Side-chain changes in a minibinder against a PIN domain nuclease

The target is a PIN domain nuclease from a toxin-antitoxin system of Alphaproteobacteria: MSNRVVLDASALLALIKNEPGAPLVAAALPDSMMSTVNYAEVLGKLSDDGWPHDVAANAVRSLGFEVVDFNIAQAEAAGRLRSVSRQAGLSLGDRACLALGLASGLAVLTADAAWVRIADQVGLAITDIRNR

The starting design is a helical minibinder of 94 residues: MNLFAPVLYKFGYYVKKAKKAKTPEEKKAYAKAAGERLLVLAEILDYYRKKGIKAGEQIKILEEALEEFEKVRGDDKELKKIAKEVKRKLKKLR

Backbone model:
């Protein structure tokens, strides 16, 4: 009986950068999951920071969260989220994260406060890890 | 970005799980997960070395982590190979 959550790319990056909210993400890692779309975003940011791909991928995968494929049902859900999420400025990657949350029935951790404003409309529990 | 610290945290997590394991199969699985993190830590330090980033403290931490891994690996052939590989990588870092 774990308290499973879905991680947004910004939440995992906050852990890696040791930013506010990092301890909350660290505690959630053993029982967490992330969309392959958001996983790609994290790897891209590490590439921008100069990390060789294999080192970055090995390190990120070693953190123990589950990576979940972005499938057709999730793509359709992400499409449906566009109008609700547009005013909050959420990207396709952000909607992929929310789509995983909806598909799994799990709360979402993010470092982006804008997501909290639309949580009720999306139908998910969303925690801004920086708002403590 | 600091990938060493969170991977080290996961190493410690799996060592703790291995020490508390109820069966030899669970203990081996957790010890293997810990050993895999040691290999990742060594890769990170090799990257630091190639970039000219001084990592003497992190190398000492990896040495200590290997000692903790040795306490949970027992005589398992696969886990001994992991320890040997980490030792080999440590020699290149020194």
């Amino acid at each position: 009986m774990s308290n499973r959550v879905v991680l947004d790319a910004s939440a995992l990056l906050a852990l890696i950068k040791n930013e506010p909210g990092a301890p909350l993400v660290a505690a959630a890692l053993p029982d967490s999951m992330m969309s392959t779309v958001n996983y790609a975003e994290v790897l891209g940011k590490l590439s921008d920071d100069g990390w060789p791909h294999d080192v970055a991928a090995n390190a990120v995968r070693s953190l123990g969260f589950e990576v979940v494929d972005f499938n057709i049902a999730q793509a359709e859900a992400a499409g449906r989220l566009r109008s609700v999420s547009r005013q909050a400025g959420l990207s396709l990657g952000d909607r992929a994260c929310l789509a995983l949350g909806l598909a799994s029935g799990l709360a979402v951790l993010t470092a982006d406060a804008a997501w909290v404003r639309i949580a009720d409309q999306v139908g998910l529990a969303i925690t801004d890890i920086r708002n403590r | 970005m600091n990938l060493f610290a969170p991977v080290l945290y996961k190493f410690g997590y799996y060592v703790k799980k291995a020490k508390k394991a109820k069966t030899p199969e669970e203990k081996k699985a957790y010890a293997k997960a810990a050993g895999e993190r040691l290999l990742v830590l060594a890769e990170i330090l090799d990257y630091y070395r190639k970039k000219g980033i001084k990592a003497g403290e992190q190398i000492k931490i990896l040495e200590e982590a290997l000692e903790e891994f040795e306490k949970v690996r027992g005589d398992d052939k696969e886990l001994k190979k992991i320890a040997k590989e980490v030792k080999r990588k440590l020699k290149k870092l020194r």

The site is largely helical and nonpolar, built around target residues Ile16, Leu46, Trp51, Ala59 and Leu63, with polar groups at Asp49, Asn58 and Ser62. The binder meets it with its N-terminal loop and first two helices. All structures and binding outcomes here come from computation, not experiment. Each variant is built from and compared with the template, meaning the best design so far.

The first variant combines Y9E, E43L and Y48W, and is predicted to bind far more weakly than the starting design. In the binder's first helix, Tyr9 only grazes target Ala26, and glutamate finds no lasting contact. In the second helix, leucine cannot make the hydrogen bond that Glu43 forms with target Asn58, and Trp48 merely brushes target Trp51, where Tyr48 packs. Any of these losses could contribute.

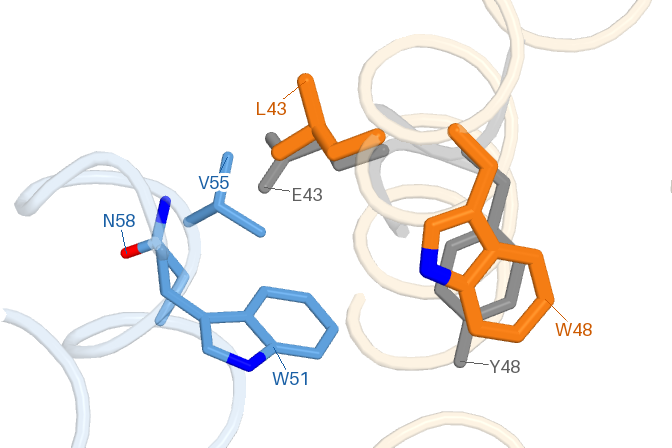
E43L and Y48W near target Trp51, Val55 and Asn58, with old side chains in gray, new ones in orange and target residues in blue. These views use one predicted model apiece and draw its polar contacts as dashes; only those that persist from model to model count as bonds in the text.

With K28R, Y47W and F69Y, predicted affinity increases. Binder positions 28 and 69, in the second and third helices, make no lasting contact with the target before or after. Binder Tyr47 packs on target Trp51 and Pro52 and hydrogen bonds to the backbone of Gly50. Tryptophan gives up that bond but lies against all of these loop residues. Its broader ring plausibly suits the surface, although the distant changes may also help. This variant becomes the template.

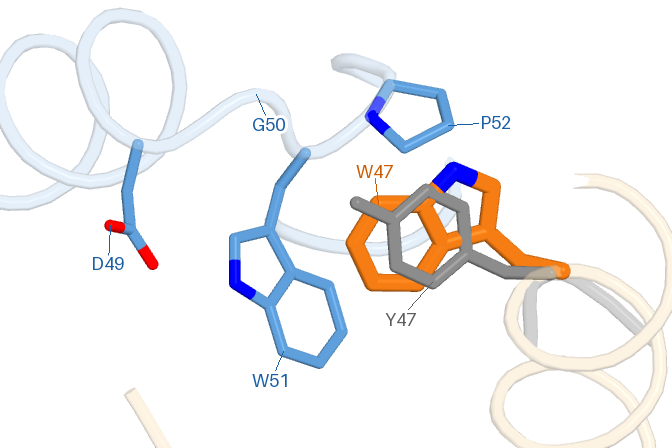
Y47W beside target Asp49, Gly50, Trp51 and Pro52.

The variant with K10L and R37H is expected to be a stronger binder. Lys10, in the binder's first helix, packs on target Leu63; leucine keeps that contact and reaches Leu29 too, putting a nonpolar side chain among nonpolar neighbors. Binder His37, like the arginine before it, rests on target Ser62 and hydrogen bonds to its backbone. Elsewhere, binder Leu3 gains target Ala56 and binder Tyr9 settles on Ala26, while binder Val40 loses Asn58. The leucine offers the likelier explanation, and both changes enter the template.

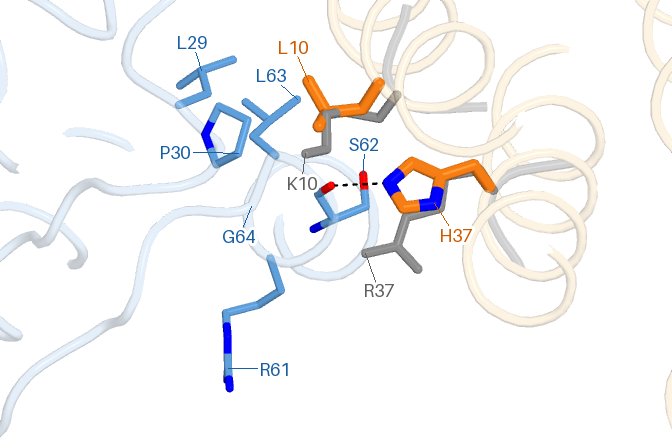
K10L and R37H with target Leu29, Pro30, Ser62 and Leu63.

Predicted affinity decreases sharply with I44W and W47E. In the template, binder Ile44 and Trp47 both pack on target Trp51. The variant has no reliable placement on the target, so its contacts are unknown. Tryptophan may crowd position 44, while glutamate replaces a broad ring with a charge beside a nonpolar surface.

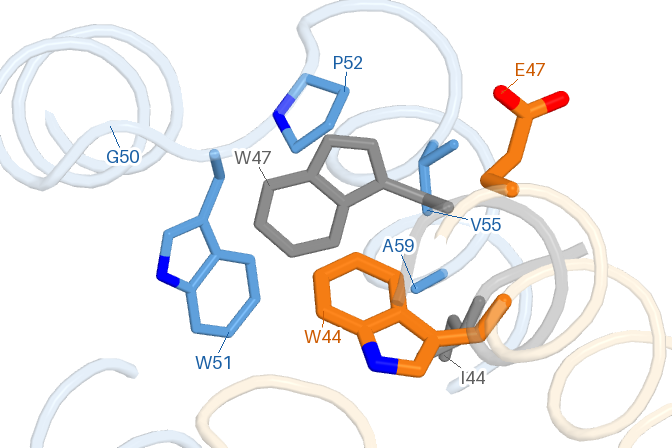
W47E and I44W near target Trp51, Pro52 and Val55.

Y9L, L10I and W47I together give a design predicted to bind much more weakly. Binder Leu9 still meets target Ala26, Ile10 still meets Leu29 and Leu63, and Ile47 covers Trp51 and Pro52 while adding Val55. However, binder Leu3 loses target Ala56, and binder Glu43 loses its hydrogen bond to Asn58. These modest shifts do not fully explain the drop; touching the same residues may not mean fitting them equally well.

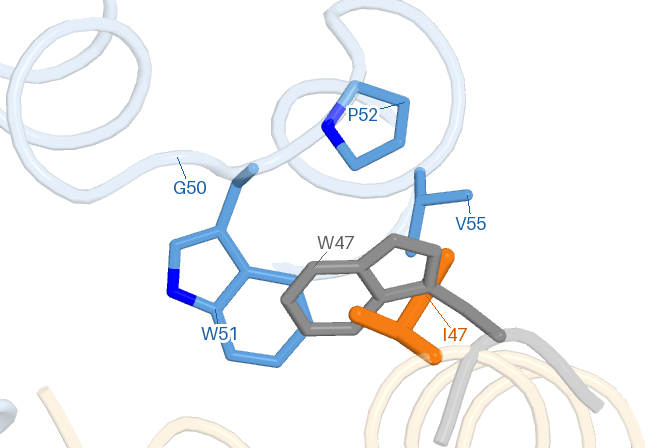
W47I beside target Trp51, Pro52 and Val55.

A variant carrying L3N and H37W is expected to be a far weaker binder, and it cannot be positioned with confidence. In the template, Leu3 of the binder's first helix sits among target Ile16, Leu46, Trp51, Ala56 and Ala59. Asparagine would bring a polar amide into this hydrophobic pocket, probably at a cost. Tryptophan at binder position 37 may also disturb the hydrogen bond to target Ser62.

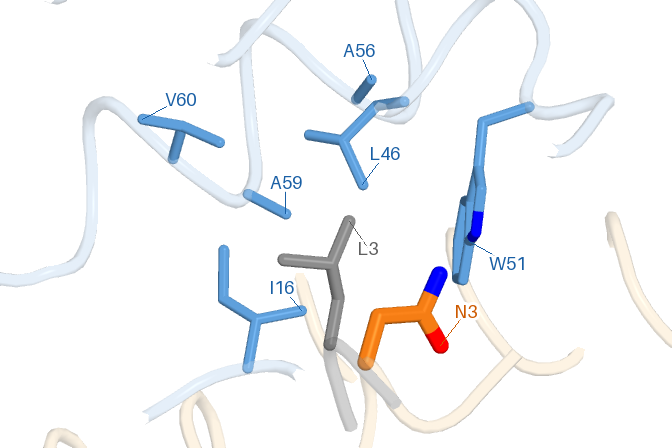
L3N among target Ile16, Leu46, Trp51 and Ala59, with the variant overlaid on the earlier design's pose.

Combining V7Y, E43R and I44L lowers predicted affinity steeply and leaves the binding mode uncertain. Binder Val7 packs on target Ala59, where there may be little room for a tyrosine ring. Binder Glu43 lies on target Val55 and hydrogen bonds to Asn58, and arginine alters both its reach and its charge. Leucine reshapes the side chain that binder Ile44 presents to target Trp51.

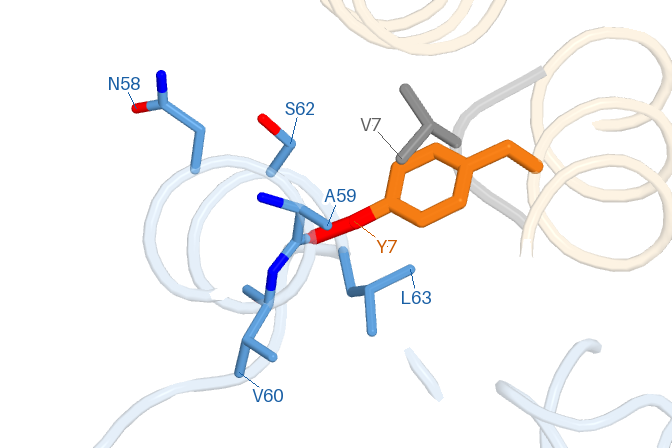
V7Y near target Ala59, Ser62 and Leu63.

The pair L3A and P6N is predicted to bind far more weakly, with no dependable pose. Alanine would leave much of the pocket around binder Leu3 empty. Binder Pro6, in the first helix, packs on target Leu15 and Leu63, and asparagine would set a polar group against those leucines. Both changes plausibly remove hydrophobic packing.

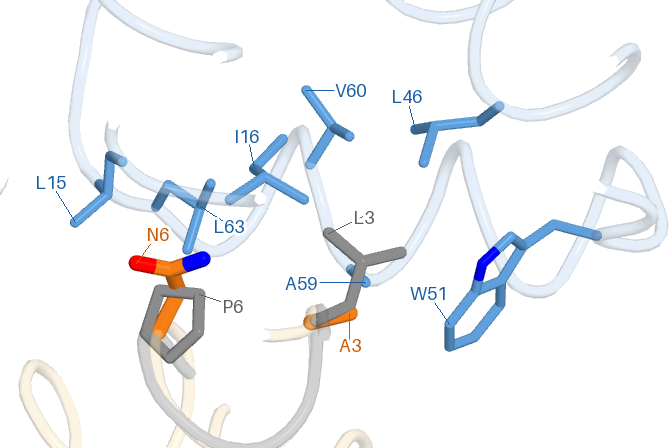
L3A and P6N near target Leu15, Ile16, Leu46 and Leu63, superimposed on the earlier design's pose.

With L3F and V7T, the design is expected to be a much weaker binder, and its placement is unresolved. Phenylalanine keeps binder position 3 hydrophobic, but its rigid ring may not fit between target Ile16, Leu46 and Trp51. Threonine keeps the shape of binder Val7 while bringing a hydroxyl toward the methyl group of target Ala59.

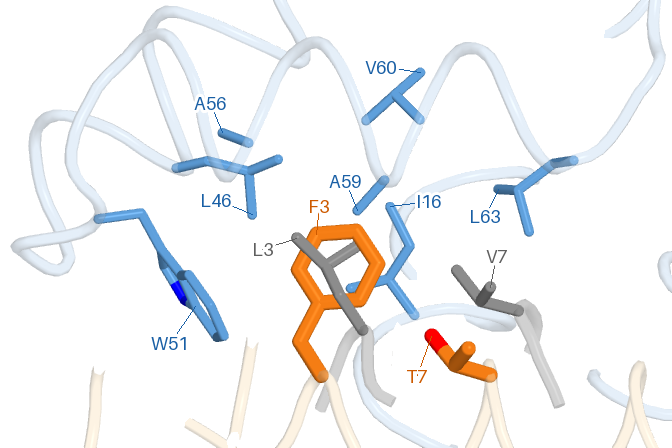
L3F and V7T with target Ile16, Leu46, Trp51 and Ala59.

L3M with Y48V brings a large decrease in predicted affinity, and no trustworthy complex emerges. Methionine is close to binder Leu3 in size but is unbranched and more flexible. Valine at binder position 48 removes the ring that lies on target Trp51. The conservative change therefore cannot be judged apart from the drastic one.

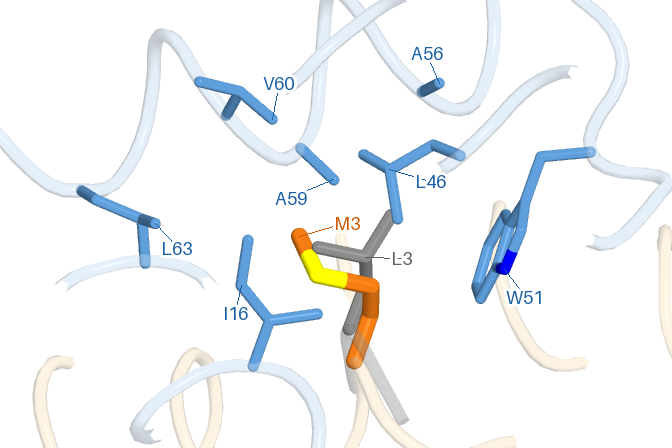
L3M among target Ile16, Leu46, Trp51 and Ala59.

The variant bearing L3Y, V40F and W47S is predicted to bind far more weakly and has no well-defined position on the target. Tyrosine adds bulk and a hydroxyl to the pocket that holds binder Leu3. Phenylalanine is much larger than Val40, which packs on target Ala59 from the binder's second helix. Serine could hardly cover target Trp51 and Pro52 as binder Trp47 does. Crowding and lost packing may both contribute.

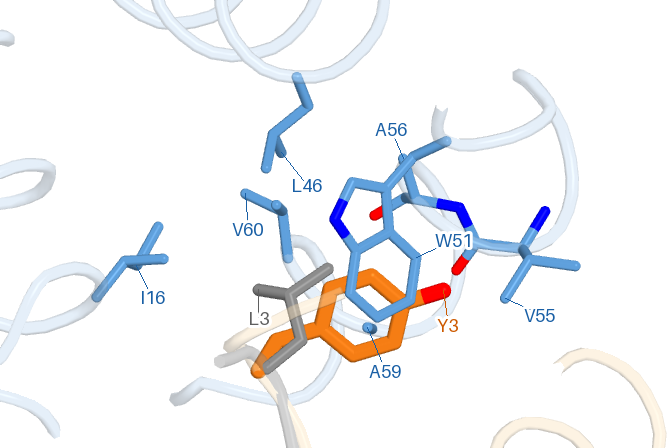
L3Y near target Ile16, Leu46, Trp51 and Ala59, with the variant laid over the earlier design's pose.

For N2I and L3V, predicted affinity falls a long way, and the pose is unreliable. Asn2, in the binder's opening loop, makes a backbone-to-backbone hydrogen bond with target Ile16. Isoleucine could in principle keep it, though its branching might alter the loop. Valine is shorter than binder Leu3 and may not reach as far into the pocket.

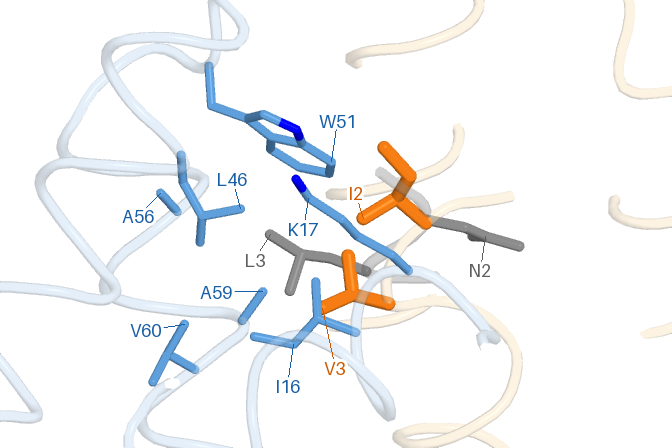
L3V and N2I beside target Ile16, Lys17, Leu46 and Trp51.

P6F and V40S yield what is expected to be a far weaker binder, with no convincing fit to the site. Phenylalanine swaps the compact ring of binder Pro6 for a large one beside target Leu15 and Leu63. Serine makes binder position 40 smaller and polar, which may cost its packing on target Ala59.

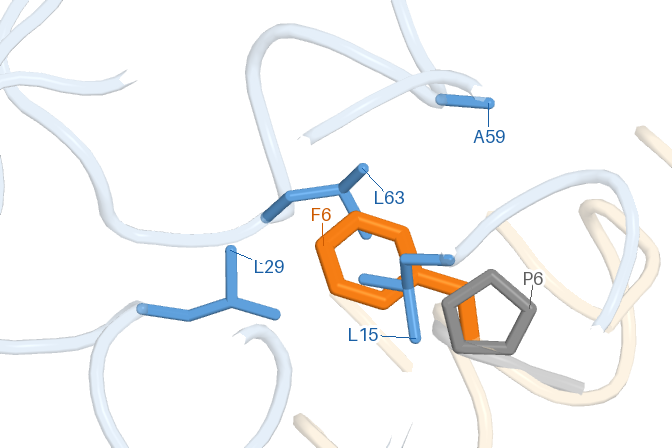
P6F near target Leu15, Leu29 and Leu63, shown on the earlier design's pose.

The combination of P6G, E43R and W47N is predicted to bind much more weakly, and its contacts cannot be assigned. Glycine removes the side chain that binder Pro6 places on target Leu15 and Leu63, and may loosen the helix. Binder Arg43 may not preserve the link to target Asn58, and Asn47 offers little surface to target Trp51 and Pro52.

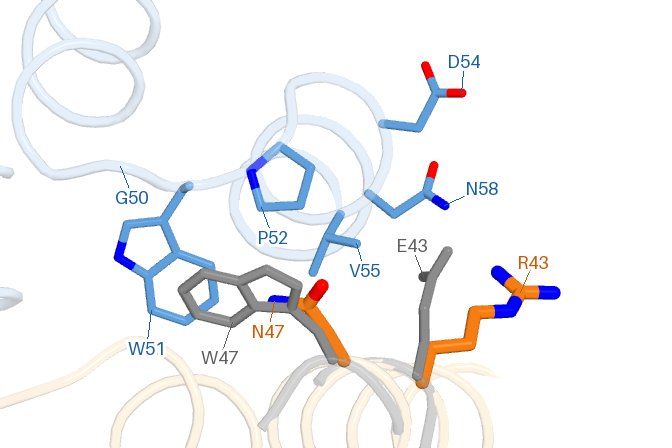
W47N and E43R near target Trp51, Pro52, Val55 and Asn58, overlaid on the earlier design's pose.

With M1R and E43Q, predicted affinity decreases greatly. Binder Met1 packs on target Leu13, Ile16, Lys17, Lys45, Leu46 and Asp49, and makes a backbone hydrogen bond with Asp49. Arginine only skims Ile16, Lys17 and Trp51, and nearby binder Leu3 loses target Leu46 and Ala56. Binder Gln43, by contrast, keeps glutamate's contact with target Val55 and its bond to Asn58. This points toward the arginine, whose charge probably suits a patch of aliphatic residues and lysines poorly.

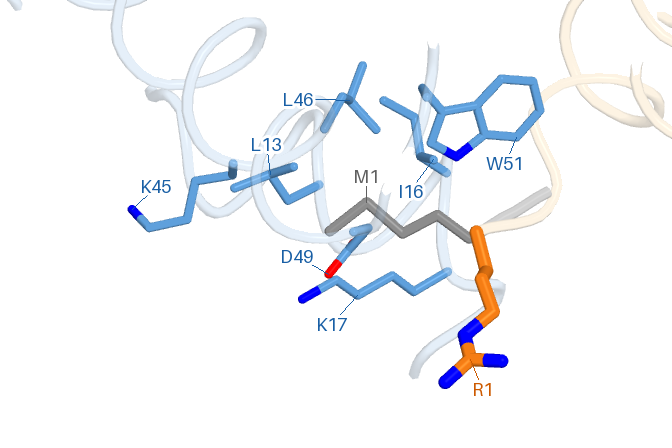
M1R with target Leu13, Ile16, Lys17, Lys45, Leu46 and Asp49.

A design with L3I, Y13L and I44V is expected to be a much weaker binder and cannot be placed reliably. Isoleucine has the volume of binder Leu3 but branches closer to the backbone. Leucine removes the ring of Tyr13, which lies on target Pro30 from the binder's first helix, and valine trims binder Ile44 where it meets target Trp51. All remain hydrophobic, suggesting that shape matters too.

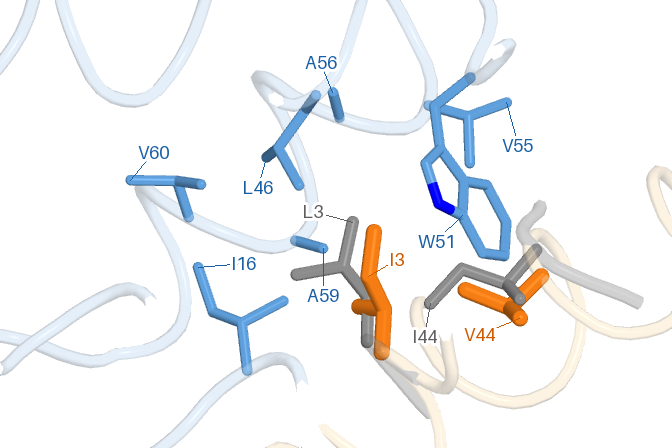
L3I and I44V near target Ile16, Leu46, Trp51 and Val55.

The Y9W and I44M variant is predicted to bind far more weakly. Binder Trp9 keeps tyrosine's contact with target Ala26, and binder Met44 keeps Trp51 while adding Ala59. Yet binder Leu3, Val7 and Leu10 lose target Ala56, Ala59 and Leu29, respectively. One of the new side chains may nudge the first helix away, so that a local gain accompanies a wider loss.

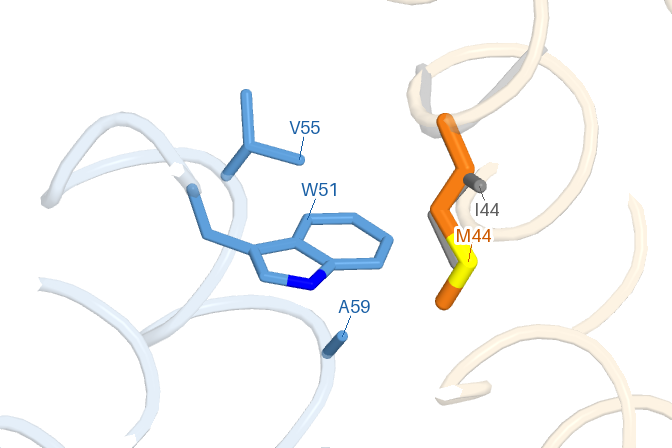
I44M beside target Trp51, Val55 and Ala59.

H37R together with E43Q increases predicted affinity. Arginine, the starting residue at binder position 37, packs on target Ser62 and hydrogen bonds to its backbone, as histidine does. Binder Gln43 retains the packing on target Val55 and the bond to Asn58. The contacts thus do not explain the gain, though both changes make the binder more positive, which might help near target Asp54. Both are carried into the template.

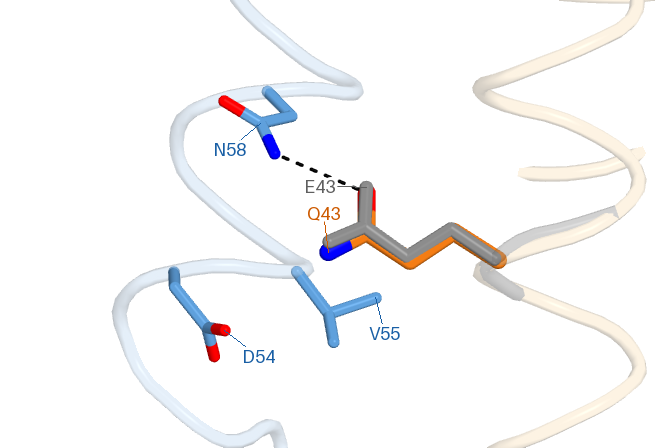
E43Q with target Asp54, Val55 and Asn58.

With N2D and Y9I, predicted affinity stays about the same. Binder Asp2 keeps the hydrogen bond to target Ile16, as is reasonable for a bond between backbones, and binder Ile9 packs on target Ala26 as tyrosine does. These positions appear to tolerate some variation, but the template is left unchanged.

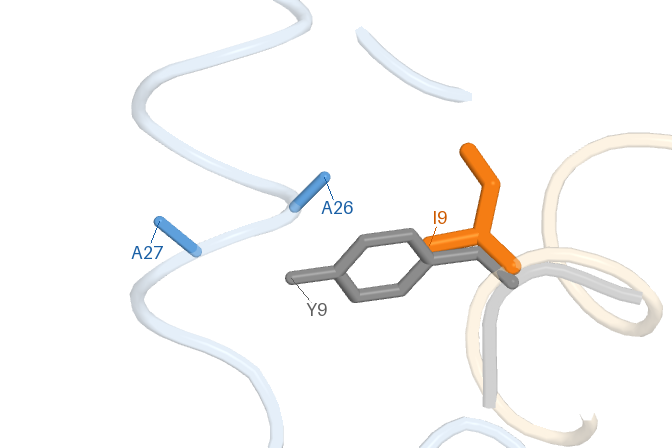
Y9I beside target Ala26 and Ala27.

The best design overall carries K10L, K28R, E43Q, Y47W and F69Y, with Arg37 restored. It has a confidently modelled interface and is predicted to bind far more tightly than the starting design.

Its sequence is: MNLFAPVLYLFGYYVKKAKKAKTPEEKRAYAKAAGERLLVLAQILDWYRKKGIKAGEQIKILEEALEEYEKVRGDDKELKKIAKEVKRKLKKLR

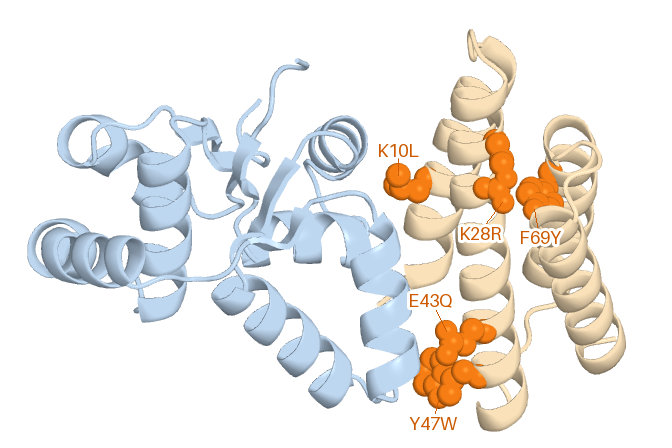
The whole final complex, with the target in pale blue, the binder in pale orange and side chains that differ from the start as orange spheres.

Because every variant combines changes, the lessons about single positions are inferences. The predictions favor a hydrophobic anchor at the binder's N terminus, with Met1 against target Leu13, Ile16 and Leu46, and Leu3 among Ile16, Leu46, Trp51 and Ala59. Every variant that replaces Leu3 is predicted to bind far more weakly, whether the substitute is smaller, larger, polar or similar. They also favor compact nonpolar side chains at binder Pro6, Val7 and Val40, facing target Leu15, Leu63 and Ala59, along with binder Leu10 between target Leu29 and Leu63 and binder Tyr13 on target Pro30.

Around target Trp51, the preferred binder residues are Ile44, Trp47 and Tyr48. Polar groups belong at the edges, with binder Arg37 reaching the backbone of target Ser62 and binder Gln43 bonding to target Asn58. The predictions disfavor charged or polar side chains in the hydrophobic center, large rings in place of the small residues near target Ala59, and loss of aromatic cover over target Trp51 and Pro52.